Side-chain changes in a minibinder against an Arthrobacter universal stress protein

A site that mixes exposed hydrophobic side chains, open backbone groups and charged residues asks a binder to cover greasy surface without leaving polar atoms buried and unpaired. That was the problem posed by this target, a nucleotide-binding universal stress protein of the UspA family from Arthrobacter.

The target sequence was: MTILVGRSRSREGTAAFTAAVAEARLRGQDLVVFDLDRTVHDEEVVSGSQLDFPTEVEGVSVSYRLPNERSRDAVGDLLDTAEAMDPSLIIIGIRHRSSVGKFLLGSSAQQILLQANAPVLAVKAEYSA

The starting minibinder, 85 residues long, was: MKIWFFVKGLIVAVSPGKELDEEVLKEALELLERYLKGGEEHVIIKIVKPEEGKSKEEIIEELKEAVKEFEGLKNAPIEFEFEEE

Modelled complex:
């Protein structure tokens, strides 16, 4: 069984990845990283970019999924990936924006929380501190 | 029924395509308990899409019973919120 983590180049995306590695170790499961960031280059085509993603992190086997090359919706692709692989857990990062007595979620996070068919753990950057 | 559990710095969300069954709920609470670990933090349980045919009181009672099974959660301050229609 596998854990699916949506990773971004944000503080919360890093926190999500850290939590995902820890959870995968605890469960003895593999980790699949879905890259939510669209770089200015294609995911694997650009020479000289950072293509060497580690396939093992802290004893956890890690593999990577990228958005469909023709996709206009990376979050939709993440959800489709989750439907296909049936993960035991989906982990994402969220930004909490201050508001008067209410929490605010970005549209991407809310879409994942509402539509995923697996439990979703959403973490903020300051949680792991 | 769709439920989100909020603790400072994290959310655990359960959004099943059908009724929220006991196994899914327990799995979500185990996850919440693990990440709450040693905290005195308030837990907010937000019912995003309440099950039709149940009163708010019935839903709250069911969730309270489920939480009691978890040592790390049963003494945590818990607030219940229902999503506005």
């Amino acid at each position: 069984m596998t854990i699916l983590v949506g990773r971004s180049r944000s503080r919360e995306g890093t926190a999500a990845f850290t939590a995902a590695v820890a959870e995968a170790r605890l469960r003895g499961q593999d980790l699949v990283v879905f890259d939510l960031d669209r770089t200015v280059h294609d995911e694997e085509v650009v020479s000289g970019s950072q293509l060497d993603f580690p396939t093992e992190v802290e004893g956890v086997s890690v593999s990577y999924r990228l958005p469909n090359e023709r996709s206009r919706d990376a979050v939709g692709d993440l959800l489709d990936t989750a439907e296909a692989m049936d993960p035991s857990l989906i982990i994402i990062g969220i930004r909490h924006r201050s508001s008067v007595g209410k929490f605010l979620l970005g549209s991407s996070a809310q879409q994942i929380l509402l539509q995923a068919n697996a439990p979703v753990l959403a973490v903020k950057a300051e949680y792991s501190a | 029924m769709k439920i989100w559990f909020f603790v400072k710095g994290l959310i655990v969300a359960v959004s099943p395509g059908k009724e929220l069954d006991e196994e899914v709920l327990k799995e979500a609470l185990e996850l919440l308990e693990r990440y709450l670990k040693g905290g005195e933090e308030h837990v907010i349980i937000k019912i995003v899409k309440p099950e039709e045919g149940k009163s708010k009181e019935e839903i709250i009672e069911e969730l309270k019973e489920a939480v009691k099974e978890f040592e790390g959660l049963k003494n945590a301050p818990i607030e219940f919120e229902f999503e506005e229609e």

Every verdict on binding here, like every structure, came from a computed prediction and not from a measurement.

At the start, the binder's first strand laid W4 against target L105, L113 and L114, while its second strand met target I94, L113, L121 and Y127. Its first helix brought L31, R34 and Y35 to the patch around target E23, L26 and L121. Each mutant was made from the best design so far, the template, and compared with it.

The first mutant, G9->M/L31->F, had a strongly negative predicted effect. Binder G9 had sat in a loop grazing target K124 and Y127, and L31 had rested on target L121. The mutant could not be placed reliably on the target, so there were no new contacts to read. Either larger side chain may have been hard to accommodate. The starting design remained the template.

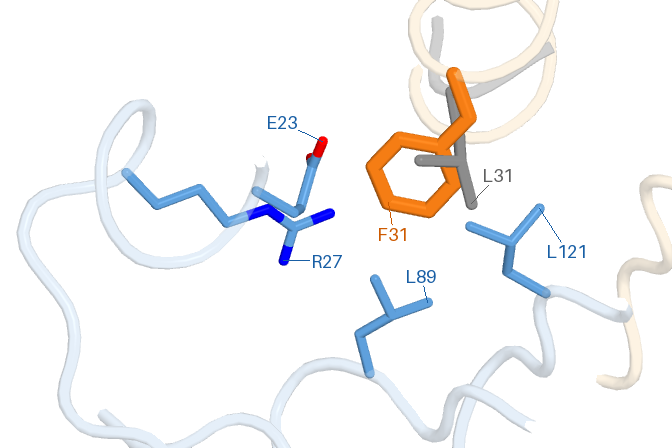
Binder L31->F beside target E23, R27, L89 and L121, with the old side chain gray, the new one orange and the target's residues blue. These views use one predicted model apiece and draw its polar contacts as dashes; a bond that most other predictions lack is treated as absent in the text.

For W4->F, in the first strand, the predicted effect was positive. Phenylalanine gave up target L105 but kept L113 and L114. Nearby, binder K2 settled against L114 and moved its hydrogen bonding from that residue's backbone to those of target L113 and A116, while binder S15 lost its bond to L113. The smaller ring may have let the strand seat better. This mutant became the template.

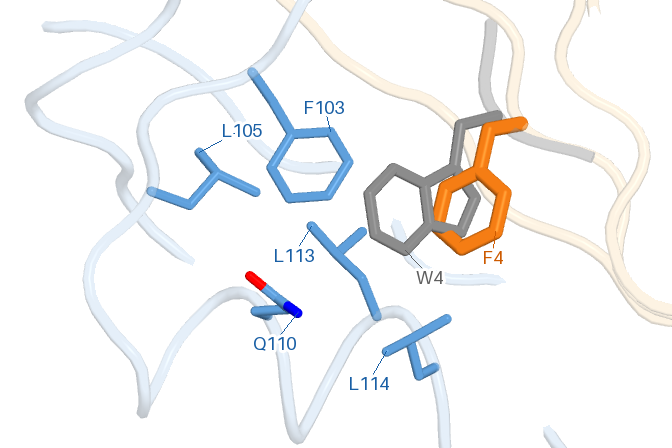
Binder W4->F among target F103, L105, Q110, L113 and L114.

K2->R/V7->I/E27->G came out negative in the prediction. Arginine kept the lysine's contacts and added a hydrogen bond to the backbone of target L114, and binder L10 picked up target L121. However, binder position 7 lost its backbone hydrogen bond to target R97, and glycine at binder position 27 removed a salt bridge with target R27. Glycine also tends to destabilize helices, though no single change could be blamed.

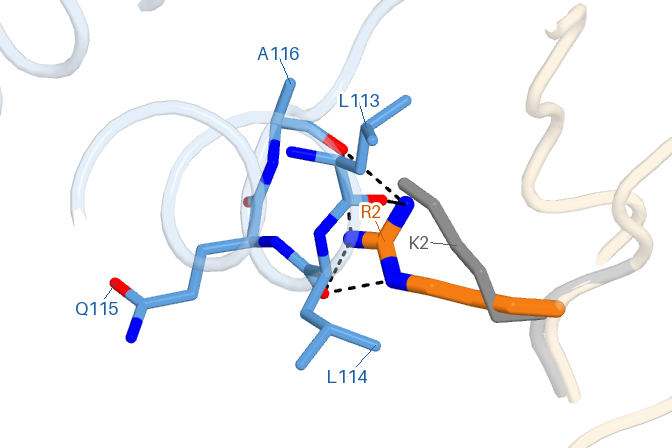
Binder K2->R next to target L113, L114, Q115 and A116.

The predicted effect of K8->N/Y35->R was positive. In the binder's first helix, Y35 had lain against target A19, E23 and L121, hydrogen bonding to E23 and the backbone of A19. Arginine kept the L121 contact and formed a salt bridge with E23, plausibly a better match for an acid beside a hydrophobic patch. In the binder's loop, position 8 lost a glancing contact with target R97 and G9 lost its backbone pairing with target K124, while binder I11 gained packing on target A122. Both changes were carried forward, their separate contributions unknown.

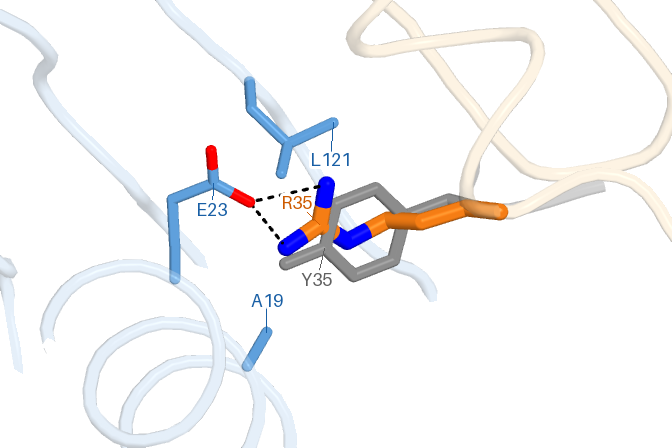
Binder Y35->R with target A19, E23 and L121.

With F6->Y/R35->K/V48->L, the predicted effect was negative. Binder F6 had leaned on target F103, whereas tyrosine found no lasting partner, perhaps because its hydroxyl suited that nonpolar contact poorly. K35 preserved the salt bridge with target E23 and touched L121 and Y127, and L48 in the third strand only brushed target L114. Binder I11 also lost its packing on target A122. The template stood.

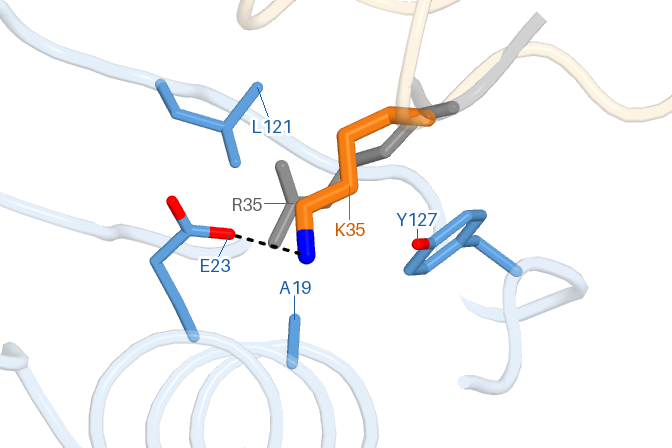
Binder R35->K with target A19, E23, L121 and Y127.

Next came L10->D/L32->A/G72->K, with a positive predicted effect. On the binder's second strand, position 10 traded hydrophobic contact with target V123 for a hydrogen bond to the backbone of target K124, and the backbone of binder N8 also bonded to K124. This polar anchoring may have outweighed the loss of R35's salt bridge with target E23 and I11's packing on target A122. Helical positions 32 and 72 had no stable target contact before or after, but could have acted through the binder's fold. All three changes entered the template.

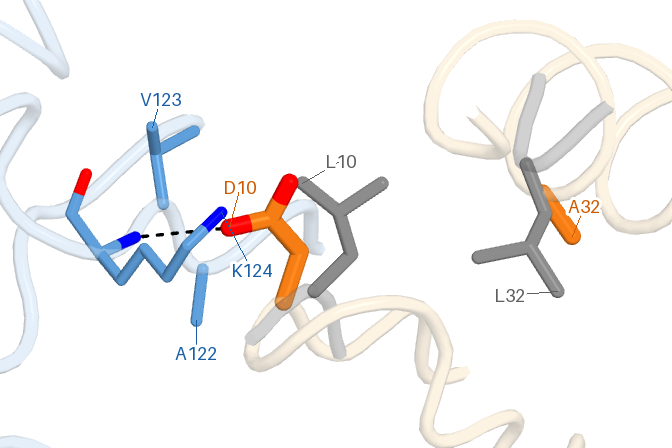
Binder L10->D and L32->A, with target A122, V123 and K124.

F4->W/F6->Y/D10->P produced a large negative predicted effect. Tryptophan reached target L105 at the expense of L114, tyrosine only grazed target F103, and proline lost the hydrogen bond to target K124. The binder shifted, gaining bonds from A13 and S15 to the target backbone while losing K2's bond to target L113, its packing on L114, and N8's bond to K124. The new bonds apparently did not compensate, and proline may also have distorted the strand.

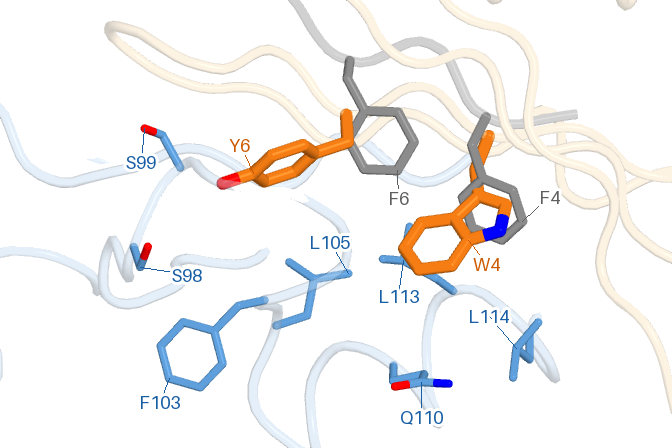
Binder F4->W and F6->Y near target F103, L105, L113 and L114.

V14->A was neutral in the prediction. Shortening this second-strand side chain removed its contact with target P119, while binder K2 gained a hydrogen bond to the backbone of target L114. Either the P119 contact mattered little or the two offset each other. The template kept valine.

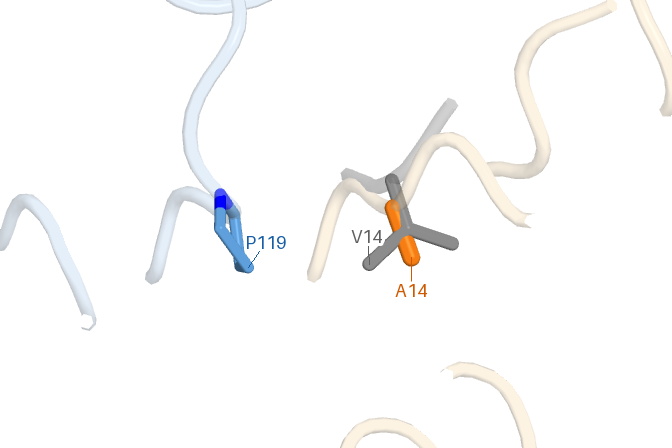
Binder V14->A beside target P119.

For K2->R/R35->K/K46->M, the predicted effect was strongly negative. Arginine still lay against target L114 but lacked the lysine's hydrogen bonds to the L113 and A116 backbone. K35 stayed on target L121, and M46 turned a light third-strand touch on target F103 into packing on G101 and F103. The binder moved, and its N8 let go of target K124. The added hydrophobic contact seemed a poor exchange for the lost polar anchors.

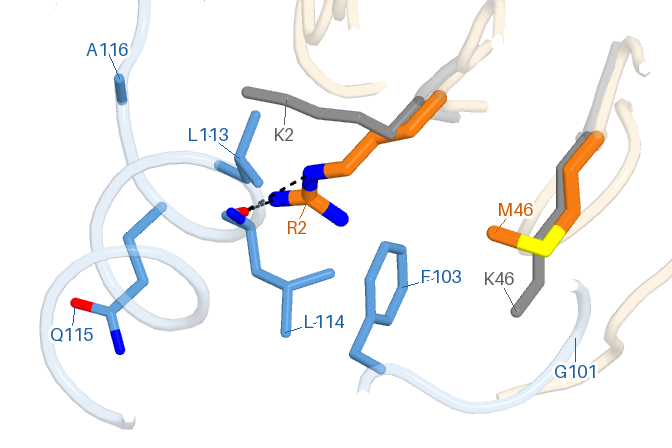
Binder K2->R and K46->M, with target G101, F103 and L113 through A116.

The charge reversal E52->K had a neutral predicted effect. Neither side chain at this binder loop position engaged the target, which probably explained the indifference, and the change was not kept.

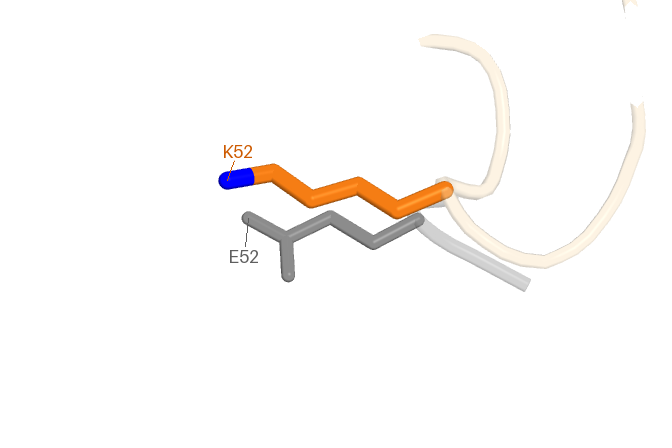
Binder E52->K, with no target residue close enough to be drawn.

F5->I left the prediction essentially unchanged. Although it lay between binder F4 and F6, position 5 held no lasting target contact in either form, consistent with the way side chains alternate faces along a strand.

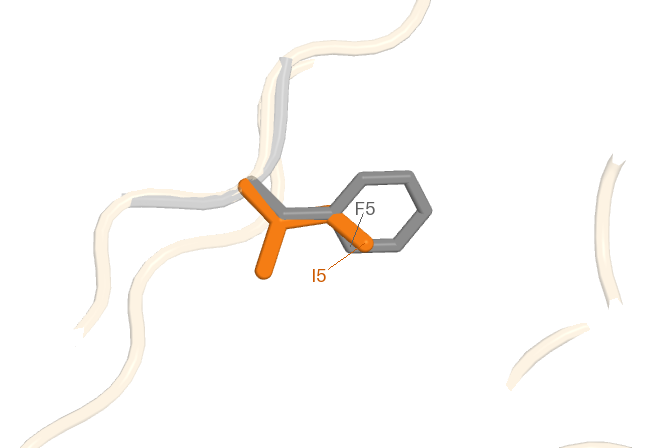
Binder F5->I, with no target residue within drawing range.

The single change I11->Y had a large negative predicted effect. On the binder's second strand, isoleucine had fitted against target I94 and L113 while its backbone paired with target A122. Tyrosine kept all of this, added packing on target F103 and L105, and hydrogen bonded to the F103 backbone. The contacts therefore did not explain the result. One possibility was that a bulky, polar-tipped ring strained a space better suited to a compact, branched side chain.

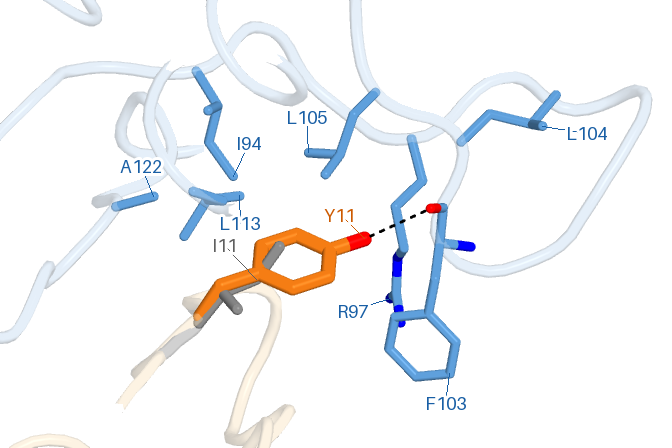
Binder I11->Y among target I94, F103, L105, L113 and A122.

With I44->V, in the binder's third strand, the predicted effect was neutral. Valine made a contact with target V100 that isoleucine had lacked, but it brought no evident benefit, and the template kept isoleucine.

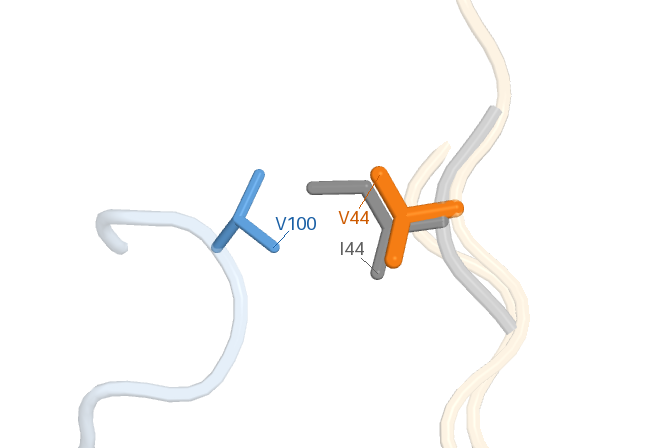
Binder I44->V beside target V100.

The same change recurred in I44->V/L63->I, whose predicted effect was also neutral. This time V44 had no stable hold on the target, suggesting that its contact with target V100 had been marginal. Position 63, in the binder's second helix, stayed out of the interface.

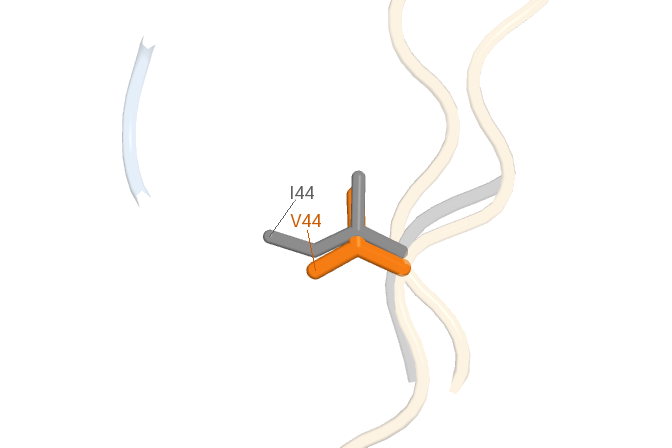
Binder I44->V, with no target residue near enough to show.

The prediction for F4->Q/A13->L/E27->M was strongly negative. Glutamine abandoned the ring's contacts with target L113 and L114, and binder K2 lost both its packing and its hydrogen bonds. Binder L13 kept the backbone pairing with target V120, and both it and M27 reached target P119, but the salt bridge with target R27 was gone. Binder I11 regained packing on target A122. Release of the start of the first strand was a plausible cause, although the three changes could not be separated.

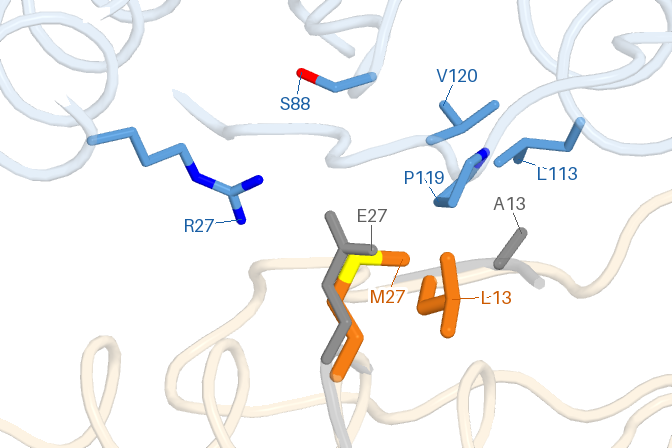
Binder A13->L and E27->M, with target R27, S88, L113, P119 and V120.

H42->P proved neutral in its predicted effect. This binder loop position made no persistent target contact as either residue, and the loop presumably tolerated proline's restricted backbone. The template was unchanged.

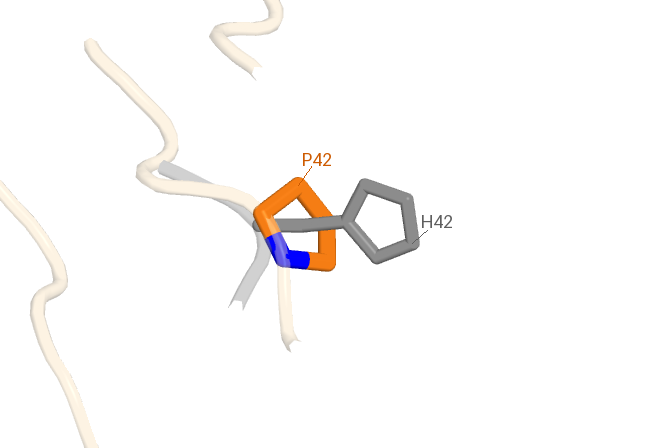
Binder H42->P, with no target residue close enough to appear.

The best design overall carried W4->F/K8->N/L10->D/L32->A/Y35->R/G72->K. Its predicted binding was far better than that of the starting design, and its interface was modelled with confidence.

Its sequence was: MKIFFFVNGDIVAVSPGKELDEEVLKEALELAERRLKGGEEHVIIKIVKPEEGKSKEEIIEELKEAVKEFEKLKNAPIEFEFEEE

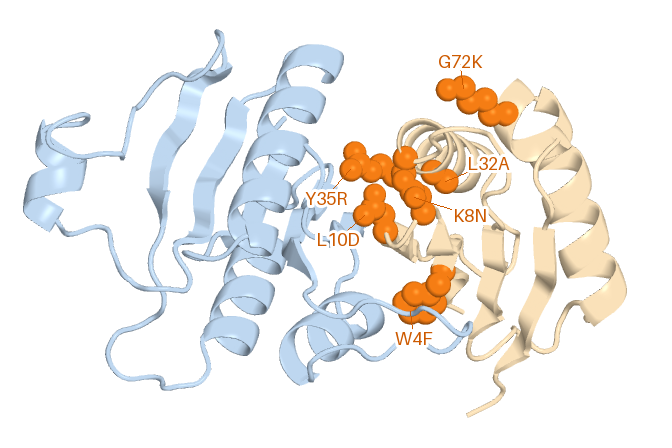
The whole final complex, with the target pale blue, the binder pale orange and the side chains that differ from the start as orange spheres.

What the predictions favored against this target was a hydrophobic center of moderately sized side chains: binder F4 on target L113 and L114, F6 on target F103, and I11 on target I94 and L113. Single changes supported phenylalanine over tryptophan at position 4 and isoleucine over tyrosine at 11, whereas the case for F6 rested on combined changes. Hydrogen bonds framed this center. The backbones of binder I11 and A13 paired with target A122 and V120, lysine at 2 reached the backbone of target L113 and A116, and aspartate at 10 joined the backbone of N8 in holding target K124.

Along the binder's first helix, the favored design set L31 and R35 against target L121 and matched charges nearby, binder E27 with target R27 and binder R34 with target E23. The predictions argued against extra bulk at positions 4 and 11 and, less directly, against glutamine at 4, tyrosine at 6, arginine at 2, lysine at 35 and removal of the acid at 27. Mutants changed only outside the interface made little difference, and added contacts alone were no guarantee of better predicted binding.